Minibinder design against a putative thioesterase from Sporocytophaga

The starting design is a 64-residue minibinder with three helices, set against a putative thioesterase from Sporocytophaga. All complexes here are models, and all binding outcomes are predictions drawn from them, not measurements.

Target sequence: MGHLNNSRYIDYIINAREDHLDQYYNLKLSDFIAAGYCWVVTNHEIYYIKPSLYNEKVKIQTSVIEVDNSSLLVEGLMMSEDESQFKSLLWTKYFYVNVKTGKRENHAPEQMDFFNSLKNEHLSNYKESRNRLKTILDLQKR

Starting design: SEEEEEEEIEIEAEKMLKAMSKAEAIGFALLLLKLLSSSSSGASKRAIKLAKSFIKAVLKKYNN

Folding the sequences together gives this model.
Amino acid sequence: MGHLNNSRYIDYIINAREDHLDQYYNLKLSDFIAAGYCWVVTNHEIYYIKPSLYNEKVKIQTSVIEVDNSSLLVEGLMMSEDESQFKSLLWTKYFYVNVKTGKRENHAPEQMDFFNSLKNEHLSNYKESRNRLKTILDLQKR
Amino acid sequence: SEEEEEEEIEIEAEKMLKAMSKAEAIGFALLLLKLLSSSSSGASKRAIKLAKSFIKAVLKKYNN
Repeated sequence: MGHLNNSRYIDYIINAREDHLDQYYNLKLSDFIAAGYCWVVTNHEIYYIKPSLYNEKVKIQTSVIEVDNSSLLVEGLMMSEDESQFKSLLWTKYFYVNVKTGKRENHAPEQMDFFNSLKNEHLSNYKESRNRLKTILDLQKR
Repeated sequence: SEEEEEEEIEIEAEKMLKAMSKAEAIGFALLLLKLLSSSSSGASKRAIKLAKSFIKAVLKKYNN
């Protein structure tokens, strides 16, 4: 009863990113996104490692794993507040889309440069989320 | 120096903003907001500062 269910884990990872950043920036900017270009989710890969208690405080570590001309792969790693325990691992695939046409678009060169500078080179080497999970499980056993 | 790096970052952010259309810049700023969290593994401090500077520049230009 005091554990988060699986759909709640995905919500926590996504909402923590948005809720955390809302404190620092004006939300009116999001209204313009609906009329232009955006990154849309096409799939999630999630692994549940350890249960979280209902009101347990957690931290989310976000990393850019890979970027292509029109796509972005992002990791969300949920941990205990002190970062000593891993709770869940989420990989999210995005495509860059023109909202009016519904078509995929190529990133602007400046967007590509930014994504490559944000990319976590160590995480790119895993190729698949299950390989990343194996490393996380080994670290948890220490 | 740290002051020179911050000025260079602000100049770079402004150059990036000028190279994008309004729709591209706003969309990118919103994505960068979503990607920034309490920690960002593997990203350099410079890249994080540049992302924040770009977001501020977009807000200044289009929310006035």

Helix 2 of the binder makes much of the contact, with Phe28, Leu31 and Leu32 against a hydrophobic target patch that includes Trp39, Leu72, Phe114 and Phe115. The serine-rich loop that follows hydrogen-bonds along the target strand from Ile60 to Ser63, and helix 3 rests on the target's Phe114, Ser117 and Tyr25. Mutations are always in the binder, and each mutant is compared with the parent sequence, the best design up to that point.

1. For the L31A, A47G mutant, the interface is predicted to bind far worse. Leu31 packs against the target's Trp39, Leu72 and Phe115, whereas alanine reaches only Trp39. Gly47 keeps just a trace of the contact with target Ser117. An underfilled patch and a helix loosened by glycine could both contribute.

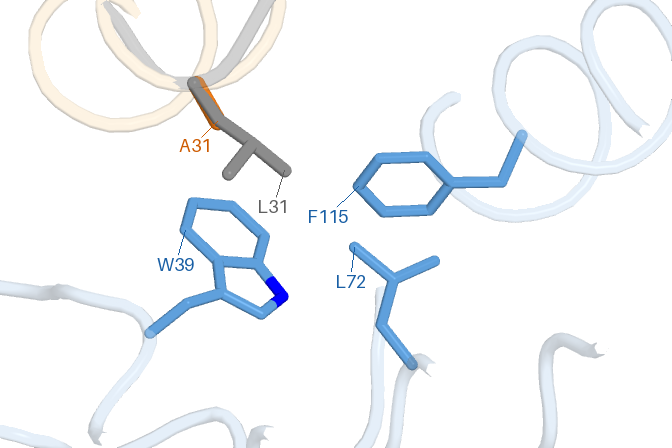
L31A beside Trp39, Leu72 and Phe115, with the old side chain gray, the new one orange and target residues blue. Each close-up shows one of several predicted models, with close polar atoms joined by dashes; some don't hold up in repeat predictions, and the text doesn't count them.

2. Should G27F and A43F be made, predicted recognition of the target deteriorates sharply. Gly27 grazes the target's Tyr37 and Trp39, and Ala43 sits against its Leu118. The mutant cannot be placed reliably, so its contacts are unknown, but either site may lack room for a ring.

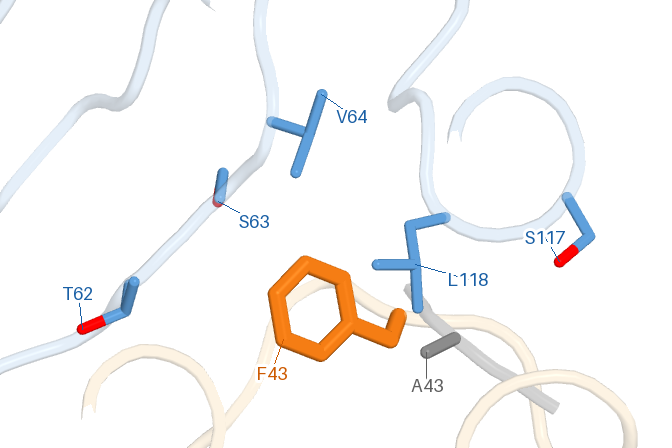
A43F with target Thr62, Ser63, Val64, Ser117 and Leu118.

3. Relative to the parent sequence, L35R with N63E greatly weakens the modeled association. Leu35 packs on target Val74, while Asn63 only brushes target Asn26. No dependable binding mode emerges. A charge forced onto the hydrophobic surface at Val74 is a plausible cause, though neither mutation is tested alone.

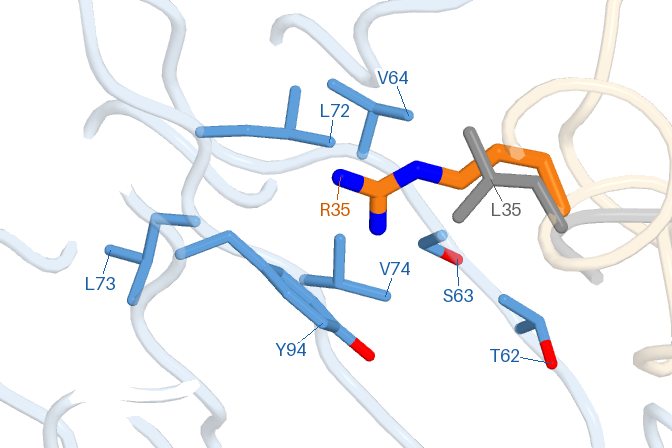
L35R laid onto the parent's pose, near target Leu72, Val74 and Tyr94.

4. For predicted binding, S40L is beneficial. Ser40 hydrogen-bonds to the backbone of target Thr62, and leucine gives up that bond to pack against the same residue. Nonpolar contact appears to be worth more here than the hydroxyl. This mutant becomes the parent sequence.

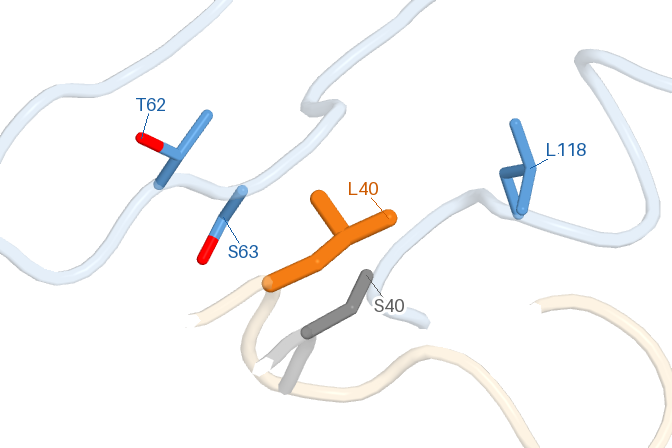
S40L with target Thr62, Ser63 and Leu118.

5. E24K with S44T is about binding-neutral in the models. Lys24 packs on target Tyr37, as glutamate does, and adds a salt bridge to target Glu105, while residue 44 only skims target Ser117 in either form. The salt bridge brings no evident gain, perhaps because water competes for it. Neither mutation is kept.

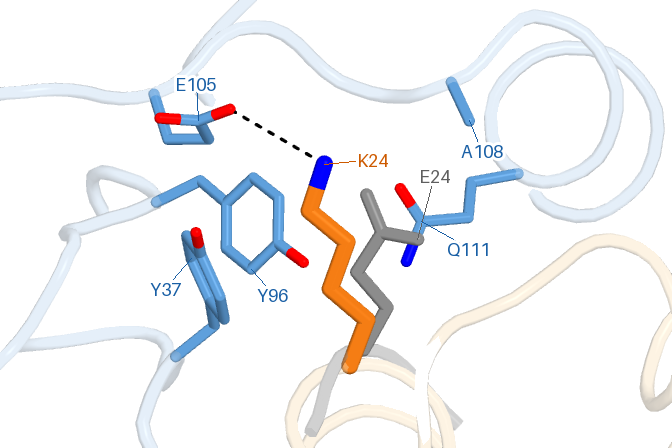
E24K with target Tyr37 and Glu105.

6. A19S with L32F is expected to weaken binding greatly. Ser19 retains alanine's contact with target Glu110, and Phe32 retains leucine's contact with target Phe114 while also reaching Leu118. These contacts do not explain the loss.

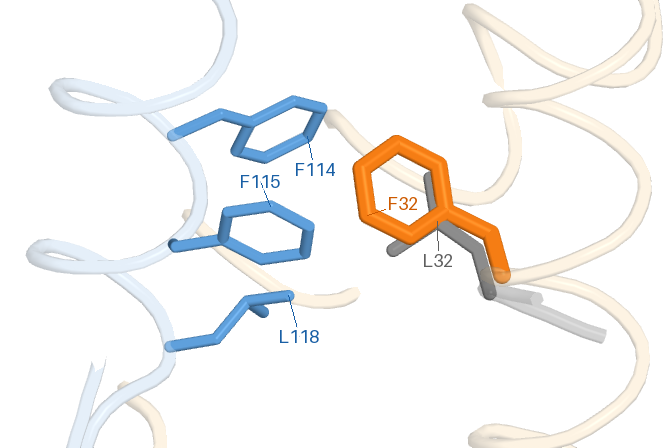
L32F with target Phe114, Phe115 and Leu118.

7. For the E24Q, F28M mutant, the modeled interface binds worse. Gln24 stays on target Tyr37, and Met28 touches the same target residues as Phe28: Trp39, Gln111, Phe114 and Phe115. A flexible chain may fit this aromatic pocket less snugly than a flat ring, though this mutant alone cannot separate the two mutations.

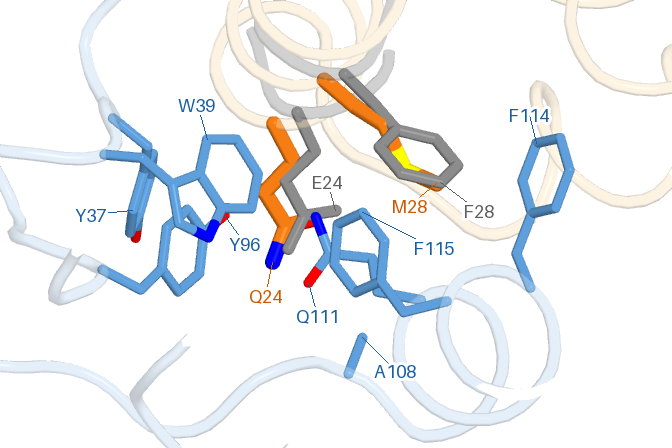
F28M and E24Q with target Tyr37, Trp39, Gln111, Phe114 and Phe115.

8. With F28Y and L59D, recognition is predicted to deteriorate badly. Tyr28 gains a hydrogen bond to target His107 but loses Phe114. Leu59 packs on the target's Tyr25 and Leu29, and aspartate keeps only Tyr25. The binder also shifts, parting from target Glu110 and Tyr37. Both mutations add polarity at hydrophobic contacts, so either could be responsible.

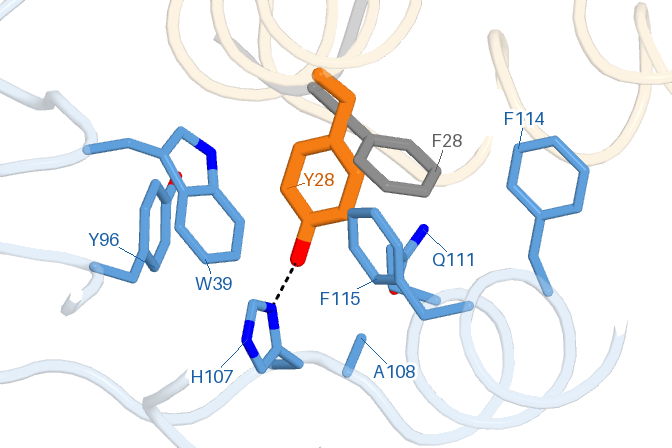
F28Y with target Trp39, His107, Phe114 and Phe115.

9. Relative to the parent sequence, A51L leaves the predicted association about the same. Ala51 packs on target Phe114, and leucine extends the contact to Leu118. The site seems to accept extra bulk without rewarding it, and alanine stays.

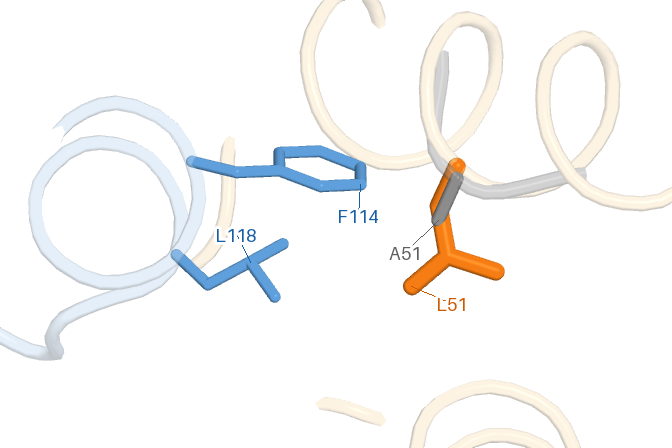
A51L with target Phe114 and Leu118.

10. For computed binding, L31F with A47K is beneficial. Phe31 holds leucine's contacts with the target's Trp39, Leu72 and Phe115 and adds Tyr94, while Lys47 lies on target Ser117 as alanine does. Elsewhere, binder Leu40 gains target Leu118, and binder Met16 and Leu35 lose their contacts with target Phe114 and Val74, respectively. Fuller packing at 31 would fit both this result and mutant 1, but position 47 changes in both, so the credit is uncertain. Both mutations enter the parent sequence.

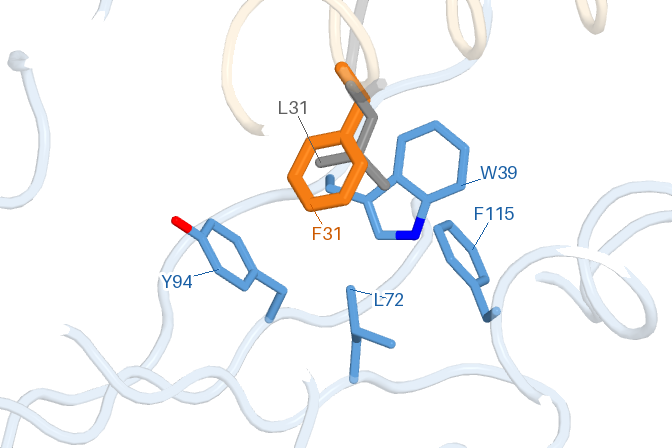
L31F with target Trp39, Leu72, Tyr94 and Phe115.

11. L59I with Y62R is predicted to be roughly binding-neutral. Leu59 by now rests on target Leu27, and isoleucine adds Tyr25. Tyr62 has no stable partner, whereas Arg62 forms a salt bridge with target Asp31 and a hydrogen bond to the backbone of Asn26. It also comes close to the target's positively charged Lys28, which may offset those gains. The parent sequence is unchanged.

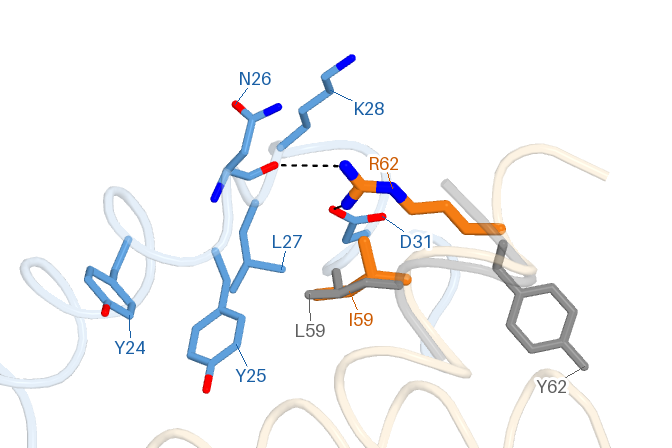
Y62R and L59I with target Tyr25, Asn26, Leu27, Lys28 and Asp31.

12. L17M with S41Q is expected to improve binding. Gln41 preserves serine's packing on target Gln61 and its backbone hydrogen bond with Thr62, and now packs on Thr62 too. Nearby, binder Ser39 gains contact with Gln61. Residue 17 makes no lasting target contact before or after, so a closer fit along the strand is the likelier explanation, although an indirect effect of Met17 is possible. Both are carried forward.

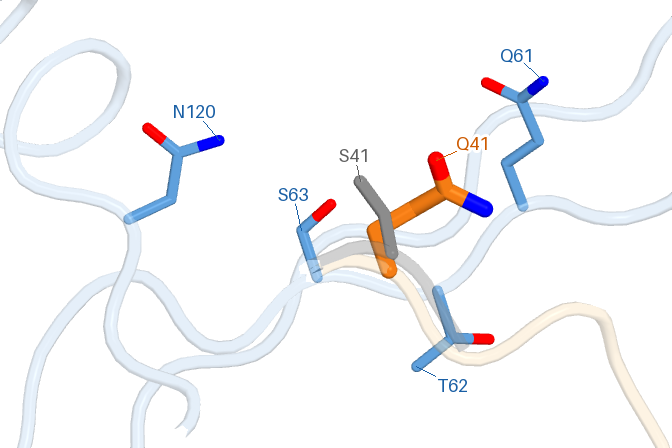
S41Q with target Gln61, Thr62, Ser63 and Asn120.

13. For the A19L, E24L mutant, predicted binding is far worse. In the parent sequence, Ala19 sits on target Glu110 and Glu24 on target Tyr37. The mutant has no trustworthy placement, leaving it unclear whether crowding at 19 or lost polarity at 24 matters more.

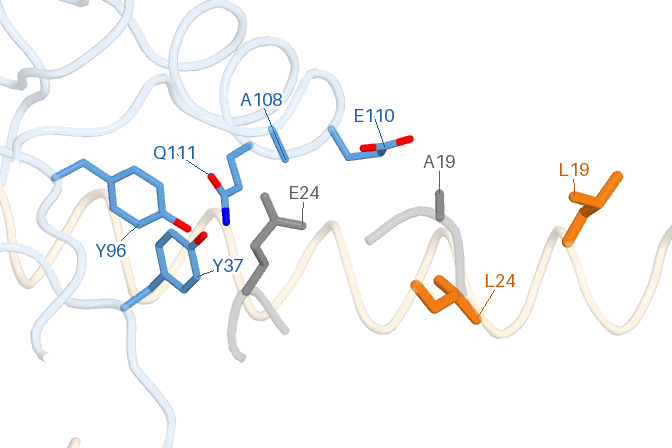
E24L and A19L laid onto the parent's pose, near target Tyr37 and Glu110.

14. Should A51M and K56Y be made, modeled recognition continues essentially unaltered. Met51 packs on target Phe114 like alanine, and neither Lys56 nor Tyr56 holds a target contact. The binder shifts its position, but extra bulk at 51 again shows no benefit. Neither mutation is retained.

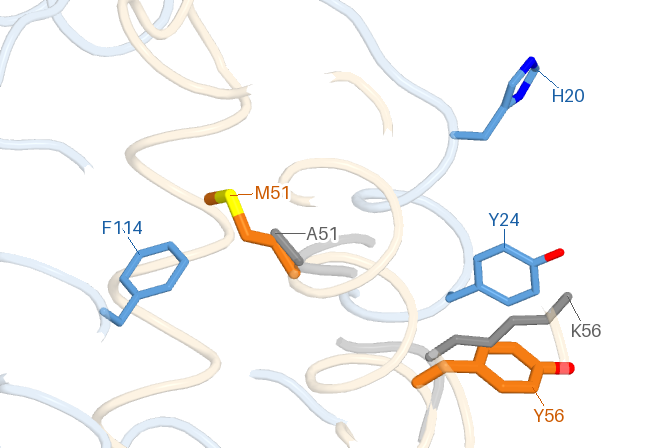
K56Y and A51M with target His20, Tyr24 and Phe114.

15. Relative to the parent sequence, E24Q makes little difference to the predicted association. Glutamine packs on target Tyr37 just as glutamate does, so the negative charge appears dispensable. This points to F28M as the cause of the loss in mutant 7, though the parent has since changed. Glu24 stays.

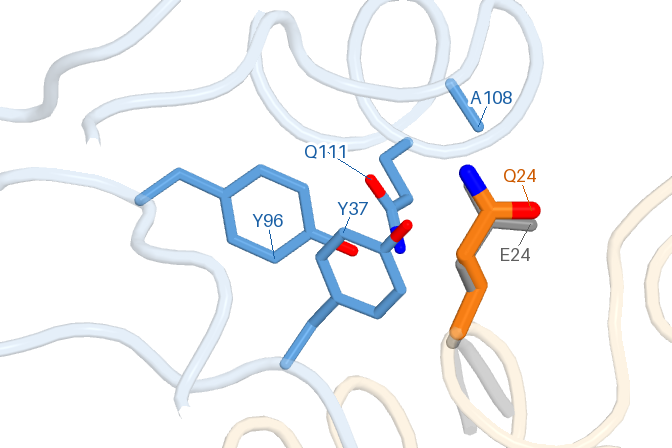
E24Q with target Tyr37, Tyr96, Ala108 and Gln111.

16. For predicted binding, A23V with K34Q is harmful. Val23 adds target Gly36 to alanine's contact with Tyr37. Lys34 hardly meets target Tyr94, whereas Gln34 hydrogen-bonds to it and packs on Arg17. Other contacts also appear, but the binder loop loses packing, Ser39 with target Gln61 and Gln41 with target Thr62. That loosening may outweigh the gains, and it cannot be traced to either mutation.

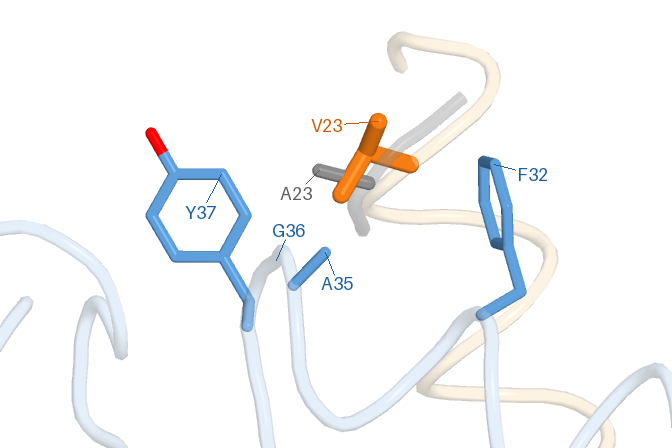
A23V with target Phe32, Ala35, Gly36 and Tyr37.

17. E24L with L32E is a large predicted loss for binding. Glu24 ordinarily packs on target Tyr37 and Leu32 on target Phe114, but the mutant yields no reliable complex. A carboxylate against the Phe114 ring is likely to be costly. E24L also appears in mutant 13, however, so it remains a suspect.

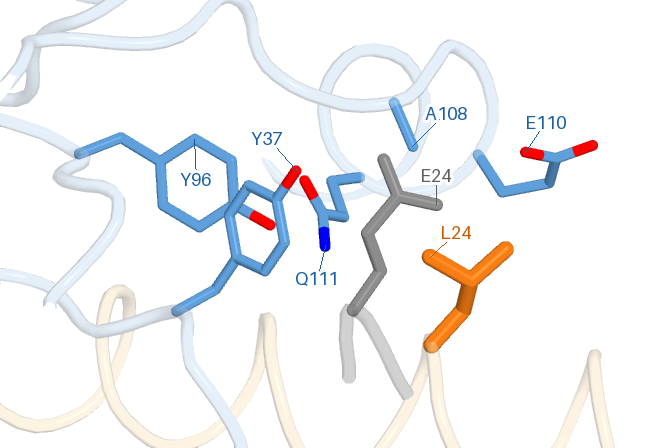
E24L laid onto the parent's pose, near target Tyr37, Tyr96 and Gln111.

The best design overall is mutant 12, which carries L17M, L31F, S40L, S41Q and A47K. It is predicted to bind far better than the starting design, and its interface is modeled with confidence.

Final design: SEEEEEEEIEIEAEKMMKAMSKAEAIGFALFLLKLLSSSLQGASKRKIKLAKSFIKAVLKKYNN

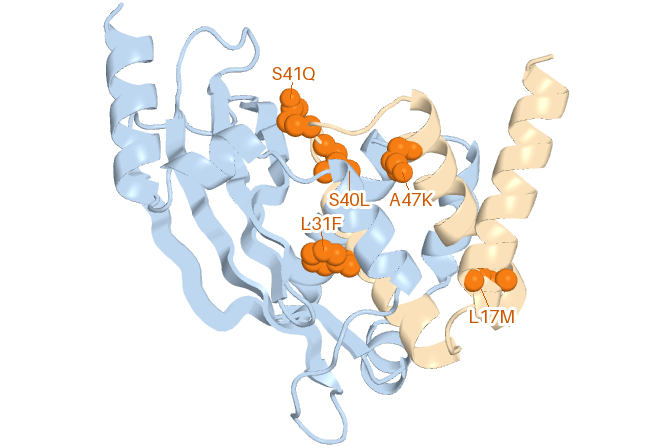
The whole final complex, with the target pale blue, the binder pale orange and side chains that differ from the start as orange spheres.

The predictions favor a binder that covers the target's Trp39, Phe114 and Phe115 with well-fitted hydrophobic side chains: phenylalanine at 28 and 31, and leucine at 32. Along the target strand from Ile60 to Thr62, they favor a loop that pairs backbone to backbone and adds packing through Leu40, the only gain traced to a single mutation, and probably Gln41. Lys47, which in the final model packs on target Phe114 and hydrogen-bonds to Ser117, is worth keeping alongside Phe31. Position 24 tolerates long polar side chains of either charge or none, and alanine suffices at 51.

The models argue for caution with charges at 32, 35 and 59, larger residues at 19, 23, 27 and 43, leucine at 24, methionine or tyrosine at 28, alanine at 31 and phenylalanine at 32, though all of these come from paired mutations. Added salt bridges at the edge of the interface bring no predicted gain.